# A nanobody against an HPF/RaiA family protein

A glutamate on a β-strand, set among histidines and small nonpolar residues, marks this site on an HPF/RaiA family ribosome-associated protein from Aromatoleum sp. The binder is a 124-residue nanobody. All structures and binding outcomes here come from computation, not measurement.

Target sequence: MQLPLQIVFHGLDPSEAIEARIRAKVEKLETFHHGIMSCRVTVEQQRGHRNHDHRFNVRVDLHIPGHELAVNRNHDADVYVALRDAFNAAGRLLEDEVRQQRGAVKAHELPQHGRIARLDVDGGHGYIETPTGEEVYFSRENVIEPPFENIEVGAEVQFLLEPGKNTLLARRVTVGKHEFGA

Starting nanobody: QVQLQQSGGGLVQAGGSLRLSCAASGRTYEIVRTGWFRQAPGKEREFVGGILSFGGPTTYADSVRGRFTISRDDAKATVYLQMNSLKPEDTAVYYCATLRGSGSRYSASGYDIWGQGTQVTVSS

Backbone model:
């Protein structure tokens, strides 16, 4: 697992068992959703409103291209139920976002343009930021020129936008200045 | 609850620099993103830039890219906006705001907690 993960405990001591479960859940989520750029999981415990209850809240915050997603779930007695429910909800939210993005993408024959915002050289991918601030994912195989290893953050690029398997994808990425069509 | 306190701002000559601060208190671990917005007289509020609380890139409006830098100090729960090479068109009231739920980073309507605002005036 290579994405940044922050785990926060509030109202209870850190637990290696809970952290291990969280890491496994994040790894599973990442297996199905390649567009996750970072994640924060917050586990909170507070006294319940009923005698003998301990309310657990698990919050999952996700950063994906162009959006931040947040979900949380509660359980009166079992933090692992709250974890399971929160990550199931996060998975559905990611699936809904991918479907919504596919429905909004139109076939374009004209190049789009942007700047390289982030590169993961070891992971073989990066993100392009458009003039409107949108982030678009690309991988090494999507690059026409120069070779991916020679691309620098901040470089101006042209690309074609299309739906990918799990996110919107920039393909035919070429370093060069944008020419607005006349 | 989350509360935001802004500081900094003021009058500066064109080409100059200012740093704005946005200090958060309360349940700061619920903050997903802190955004900076600005509003010039007679204009609509516009996005300036934003920073994520748990990794990820900073983002900027094109009008300020390369001149403004956003950073954070997690120990102080504070986000900074460093404004360099200021121009008269940067004159505005600047607001910081936090996004605690799902939402678009660029729309003011998605942010639910706002700082009080600080005036930045850039003279010719």
């Amino acid at each position: 697992m290579q994405l940044p993960l922050q785990i926060v405990f509030h109202g209870l001591d850190p637990s290696e068992a809970i952290e291990a479960r969280i890491r496994a859940k994040v790894e599973k989520l990442e297996t199905f959703h390649h567009g996750i750029m970072s994640c924060r999981v917050t586990v909170e415990q507070q006294r319940g409103h009923r005698n003998h209850d301990h309310r657990f809240n698990v919050r999952v915050d996700l950063h994906i291209p162009g959006h931040e997603l947040a979900v949380n779930r509660n359980h009166d007695a079992d933090v692992y139920v709250a974890l399971r429910d929160a990550f199931n909800a996060a998975g559905r939210l990611l699936e809904d976002e991918v479907r919504q993005q596919r429905g909004a993408v139109k076939a374009h024959e004209l190049p789009q343009h942007g700047r390289i915002a982030r590169l993961d050289v070891d992971g073989g991918h990066g993100y392009i930021e458009t003039p409107t601030g949108e982030e678009v994912y690309f991988s090494r195989e999507n690059v026409i020129e120069p070779p991916f290893e020679n691309i620098e953050v901040g470089a101006e690029v042209q690309f074609l936008l299309e739906p990918g398997k799990n996110t919107l994808l920039a393909r035919r990425v070429t370093v060069g200045k944008h020419e607005f069509g006349a | 609850q989350v509360q935001l306190q802004q500081s900094g701002g003021g009058l500066v000559q064109a080409g100059g620099s200012l740093r704005l601060s946005c200090a958060a208190s309360g349940r700061t671990y619920e903050i997903v993103r802190t955004g900076w917005f600005r509003q010039a007289p007679g204009k609509e509020r516009e996005f300036v830039g934003g920073i994520l609380s748990f990794g990820g890139p900073t983002t900027y409006a094109d009008s300020v890219r390369g001149r403004f830098t956003i950073s954070r100090d997690d120990a102080k729960a504070t986000v900074y906006l460093q404004m360099n090479s200021l121009k008269p068109e940067d004159t505005a009231v600047y607001y910081c705001a936090t996004l605690r739920g799902s939402g678009s980073r660029y729309s003011a309507s998605g942010y639910d907690i706002w700082g009080q605002g600080t005036q930045v005036t850039v003279s010719s």

Residues are numbered sequentially along each chain, without antibody conventions. The glutamate is the target's Glu68, which initially forms salt bridges with the binder's Arg33 and Arg105. Each candidate is made from, and compared with, the parent sequence, meaning the best design so far. All substitutions are in the binder.

1. R33P is expected to be a much weaker binder. In CDR1, Arg33 pairs with the target's Glu68, whereas the proline variant has no reliable predicted pose. Proline removes the charge and constrains the backbone, and either effect could be responsible.

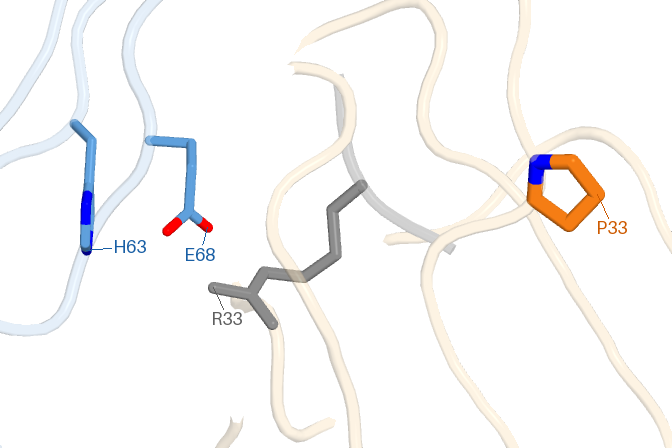
R33P laid onto the parent's pose near target His63 and Glu68, with the old side chain gray, the new one orange and target residues blue. These views use one predicted model apiece and draw its polar contacts as dashes; the text follows the consensus of the predictions, so the two can differ.

2. E30W+I31E+F54T+G103Q comes out far behind in the prediction. The parent's Glu30 lies near the like-charged target Glu44, while Ile31 and Gly103 make backbone hydrogen bonds to target Arg40 and Glu68. Phe54, in CDR2, covers the target's strands at Ser38–Arg40 and Asp61–His63, an area threonine is probably too small to span. The candidate cannot be placed confidently, and no single substitution can be blamed.

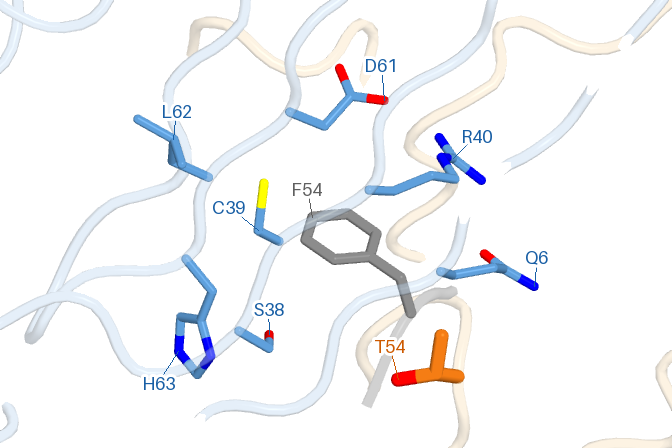
F54T laid onto the parent's pose beside target Ser38, Arg40, Asp61 and His63.

3. T59S comes out about level in the prediction. Threonine and serine at this CDR2 position both merely graze the target's Glu129, so the lost methyl group appears to matter little. The parent is kept.

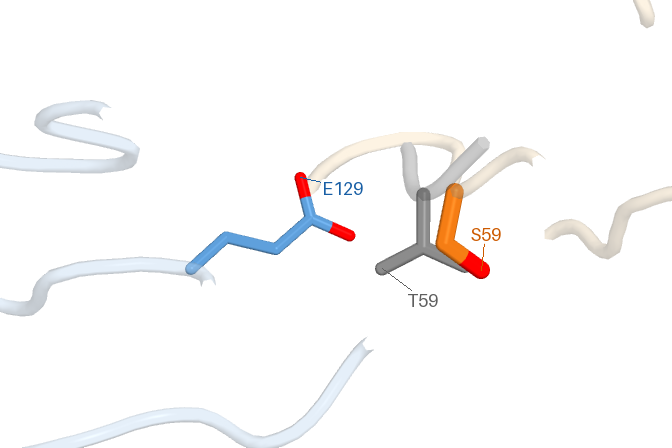
T59S beside target Glu129.

4. R27P+L52H+T59F+Y106R is expected to bind far more weakly. It replaces Arg27, which pairs with target Glu44; Leu52, which rests against target His63 and Glu68; the peripheral Thr59; and Tyr106, which hydrogen-bonds to the backbone of target Gly133. No dependable pose emerges to show which change matters most.

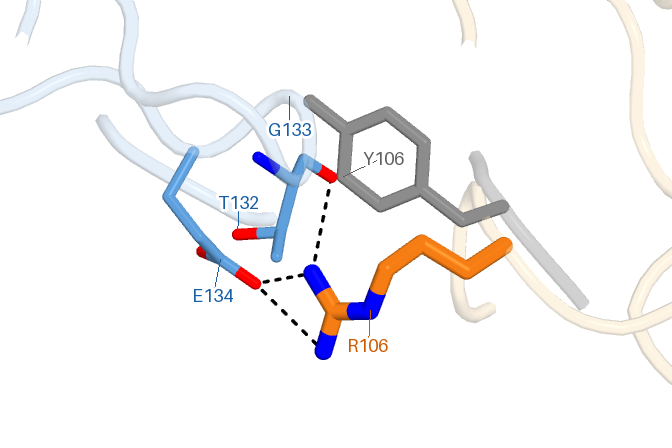
Y106R near target Thr132, Gly133 and Glu134.

5. L99R is expected to be a stronger binder. Leu99, in CDR3, only brushes the target's Glu68, while arginine forms a salt bridge with it. A longer, positively charged side chain apparently turns a passing contact into a useful one. This candidate becomes the parent sequence.

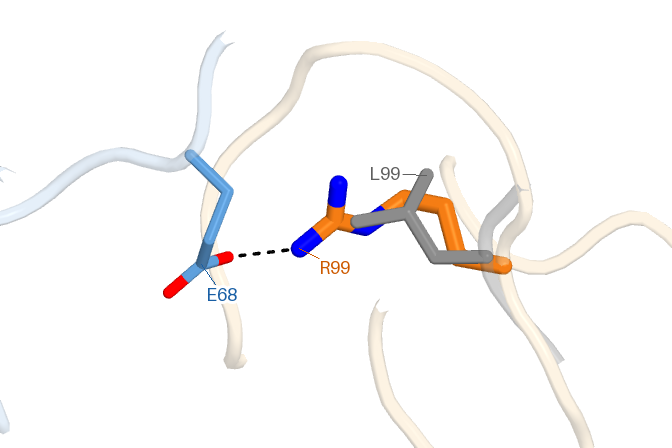
L99R beside target Glu68.

6. With R33H+R99K+R100E+S102V, the design falls far behind in the prediction. Lys99 keeps the salt bridge to target Glu68, and Glu100 keeps the backbone hydrogen bond to target Arg59. However, the shorter, usually neutral His33 scarcely reaches Glu68, and Val102 loses serine's hydrogen bond to the backbone of target Ala70. These losses are plausible causes, though neither is tested alone.

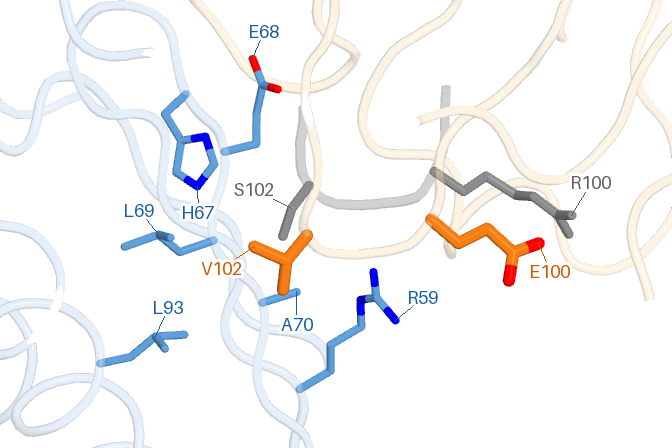
S102V and R100E near target Arg59, Glu68, Leu69 and Ala70.

7. R33S+F54D+G103R+Y106N is expected to be a much weaker binder. It removes Arg33's charge beside target Glu68 and the ring with which Tyr106 meets target Gly133, and adds bulk at Gly103. It also puts an acid in place of Phe54, where the target's Asp61 might repel it. The complex is too uncertain to separate these effects.

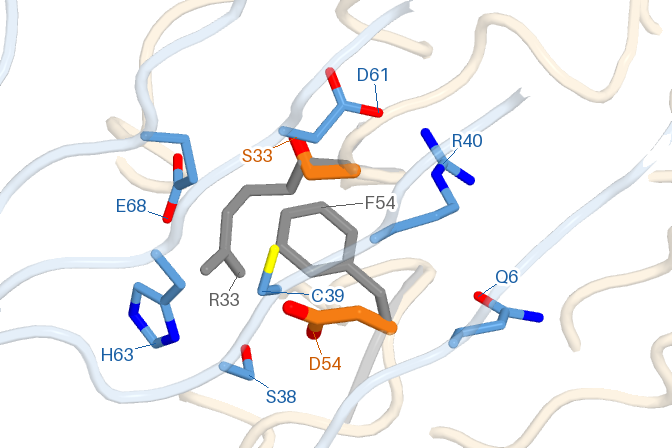
F54D and R33S laid onto the parent's pose near target Arg40, Asp61, His63 and Glu68.

8. Y29R+E30D+R100L+R105V comes out ahead in the prediction. In CDR1, Arg29 retains tyrosine's hydrogen bond and packing with target His10, and now forms a salt bridge with target Glu44. Asp30 no longer crowds that glutamate with a like charge, and lightly touches target Arg40 and Arg59. In CDR3, Leu100 preserves the backbone bond to Arg59. Val105 gives up arginine's links to target Gly133 and Glu135, instead lying against target Gly66 and His67 and bonding backbone to backbone with Gly66. The binder's Arg33 and Tyr106 also gain contacts. Better charge matching and a closer CDR3 fit may both contribute, and the whole set is carried forward.

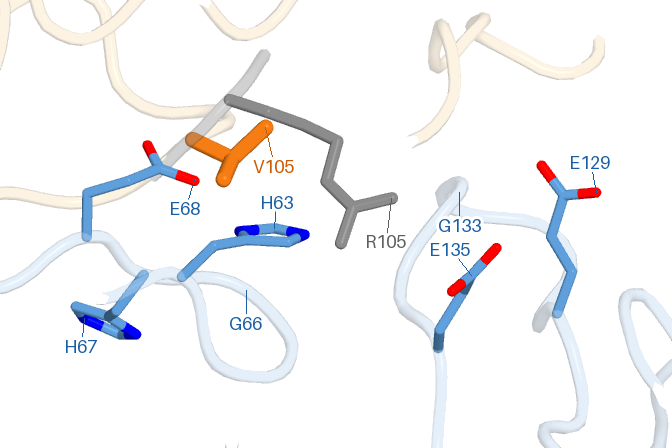
R105V among target Gly66, His67, Gly133 and Glu135.

9. G103N is expected to bind much more weakly. Gly103 joins CDR3 to the target's Glu68 through a hydrogen bond between backbones, and with asparagine no convincing pose is found. The loop may need glycine's small size or its unusual backbone angles, which would also fit the candidates carrying glutamine or arginine here.

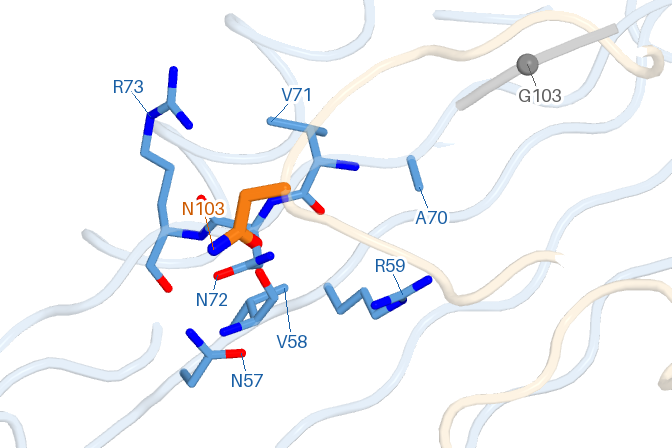
G103N laid onto the parent's pose near target Arg59, Ala70, Val71 and Asn72.

10. R99G leaves the design far behind in the prediction. Arg99 both packs against target Glu68 and pairs with its charge, while glycine makes no lasting target contact. The binder's Arg33 also loses its packing on Glu68, and Tyr106 its hydrogen bond to target Gly133. This suggests that Arg99 supports the surrounding interface as well as supplying a salt bridge.

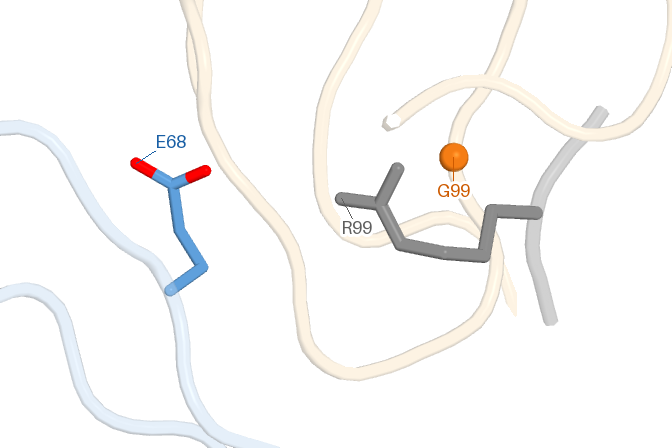
R99G beside target Glu68.

11. G101W is expected to be a far weaker binder. Gly101, in CDR3, lightly touches target Arg59, Glu68 and Ala70, and the tryptophan variant has no trustworthy pose. Such slight contacts do not explain the loss, but the loop may lack room for a side chain or depend on glycine's flexibility.

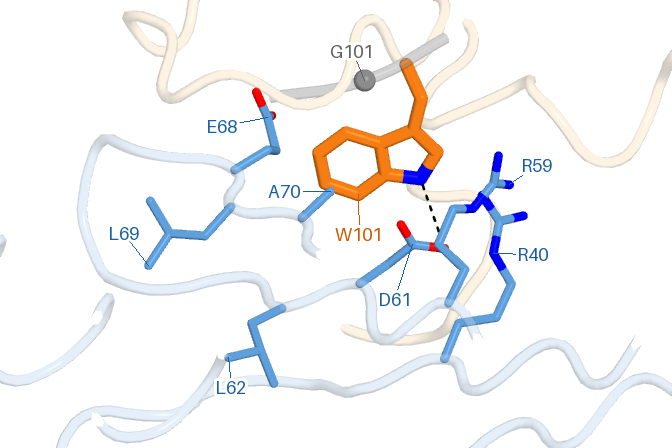
G101W near target Arg59, Asp61, Glu68 and Ala70.

12. R29Y+F54L+V105L+Y106F comes out well behind in the prediction. These fairly conservative-looking changes remove Arg29's charge beside target Glu44, Phe54's flat ring, and the hydroxyl of Tyr106, a residue that hydrogen-bonds to the target backbone at Gly133 and Glu134. They also enlarge Val105 beside target Gly66. The pose is unresolved, as is each substitution's share of the loss.

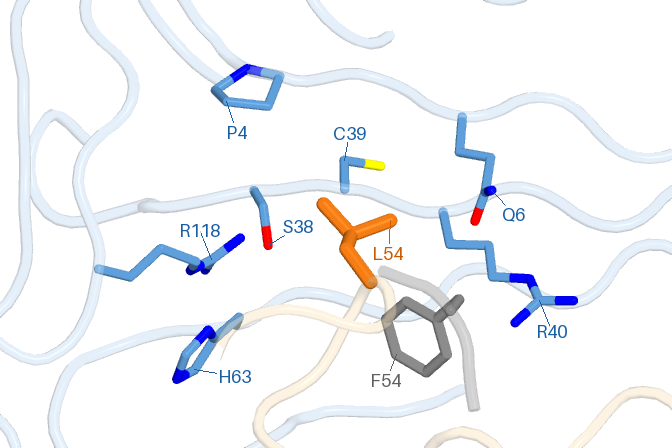
F54L near target Ser38, Cys39, Arg40 and His63.

13. L52I+F54L+R99Y+G103F is expected to be a much weaker binder, with no settled pose. It reshapes both CDR2 side chains that lie against target His63, removes Arg99's charge beside target Glu68 and replaces Gly103. Given the single substitutions at 99 and 103, those changes could suffice, so little is learned about isoleucine or leucine in CDR2.

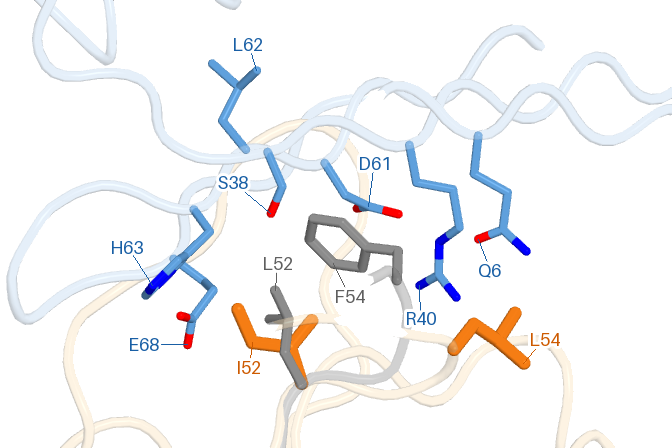
F54L and L52I laid onto the parent's pose near target Arg40, Asp61, His63 and Glu68.

14. For L52Q+F54Q+R99S+G101D, the prediction is far worse than for the parent. Polar amides replace the nonpolar pair against target His63, serine removes the charge at 99, and aspartate introduces an acid near target Glu68. Each could be unfavorable, but without a credible pose the causes remain entangled.

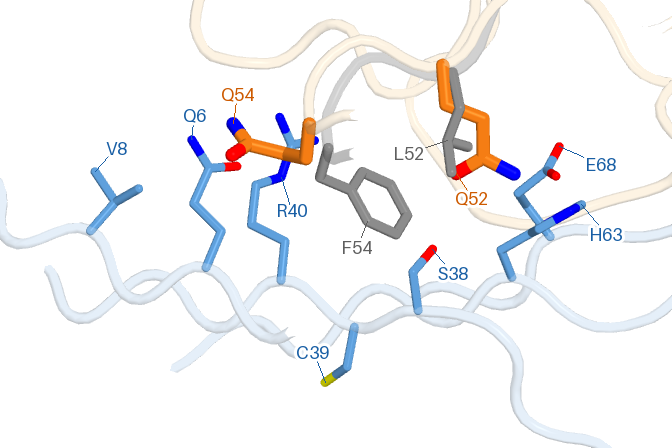
F54Q and L52Q laid onto the parent's pose near target Ser38, Arg40, His63 and Glu68.

15. G55F is expected to be a stronger binder. Gly55, in CDR2, has no steady target contact, whereas phenylalanine lies across target Pro4, Leu5, Gln6 and Ser38. The newly covered surface apparently outweighs the loss of packing between Phe54 and target Leu62, and between Arg33 and target Glu68. The substitution is kept.

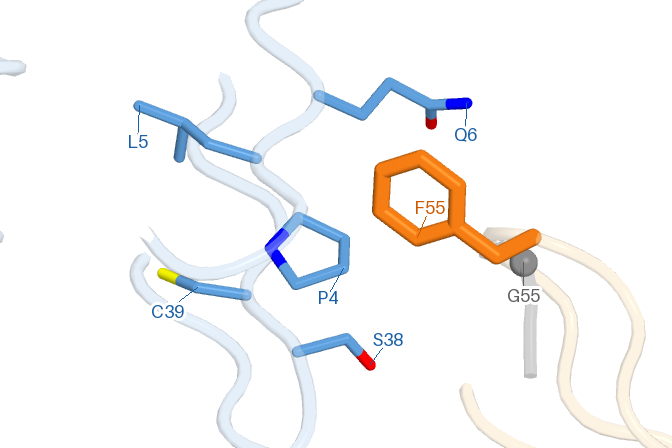
G55F beside target Pro4, Leu5, Gln6 and Ser38.

The best design overall is candidate 15, which carries Y29R+E30D+G55F+L99R+R100L+R105V. It comes out far ahead of the starting nanobody in the prediction, with a confidently modelled interface.

Final nanobody: QVQLQQSGGGLVQAGGSLRLSCAASGRTRDIVRTGWFRQAPGKEREFVGGILSFFGPTTYADSVRGRFTISRDDAKATVYLQMNSLKPEDTAVYYCATRLGSGSVYSASGYDIWGQGTQVTVSS

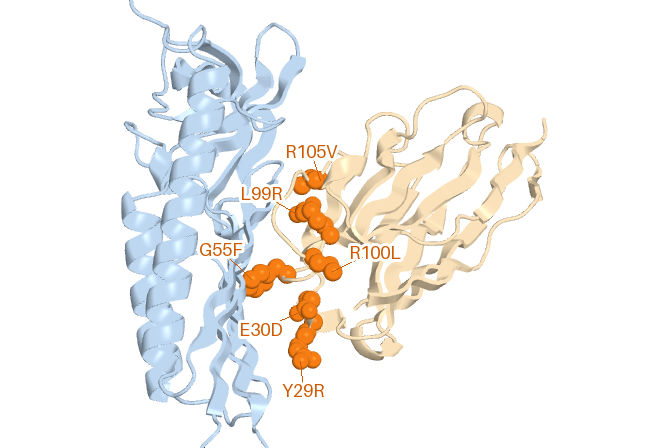
The final complex, with the target pale blue, the binder pale orange and side chains that differ from the start shown as orange spheres.

The predictions favor a binder that meets the target's Glu68 with arginines at 33 and 99, each supported by single substitutions. They also favor arginines at 27 and 29 facing target Glu44, with the shorter aspartate at 30, although this evidence comes from combined changes.

In CDR2, the favored surface is nonpolar and aromatic: Leu52 against target His63, Phe54 across the strands bearing Ser38 and Asp61, and Phe55 over Pro4–Gln6. Only Phe55 is tested alone, but every candidate lacking Phe54 fares poorly. In CDR3, the preferred arrangement follows the target backbone closely, with glycines at 101 and 103, Ser102 bonded to target Ala70, and a compact valine at 105 against target Gly66.

The changes to avoid, on these predictions, are removing positive charge around Glu68, stripping the ring from position 54, and adding side chains at 101 or 103.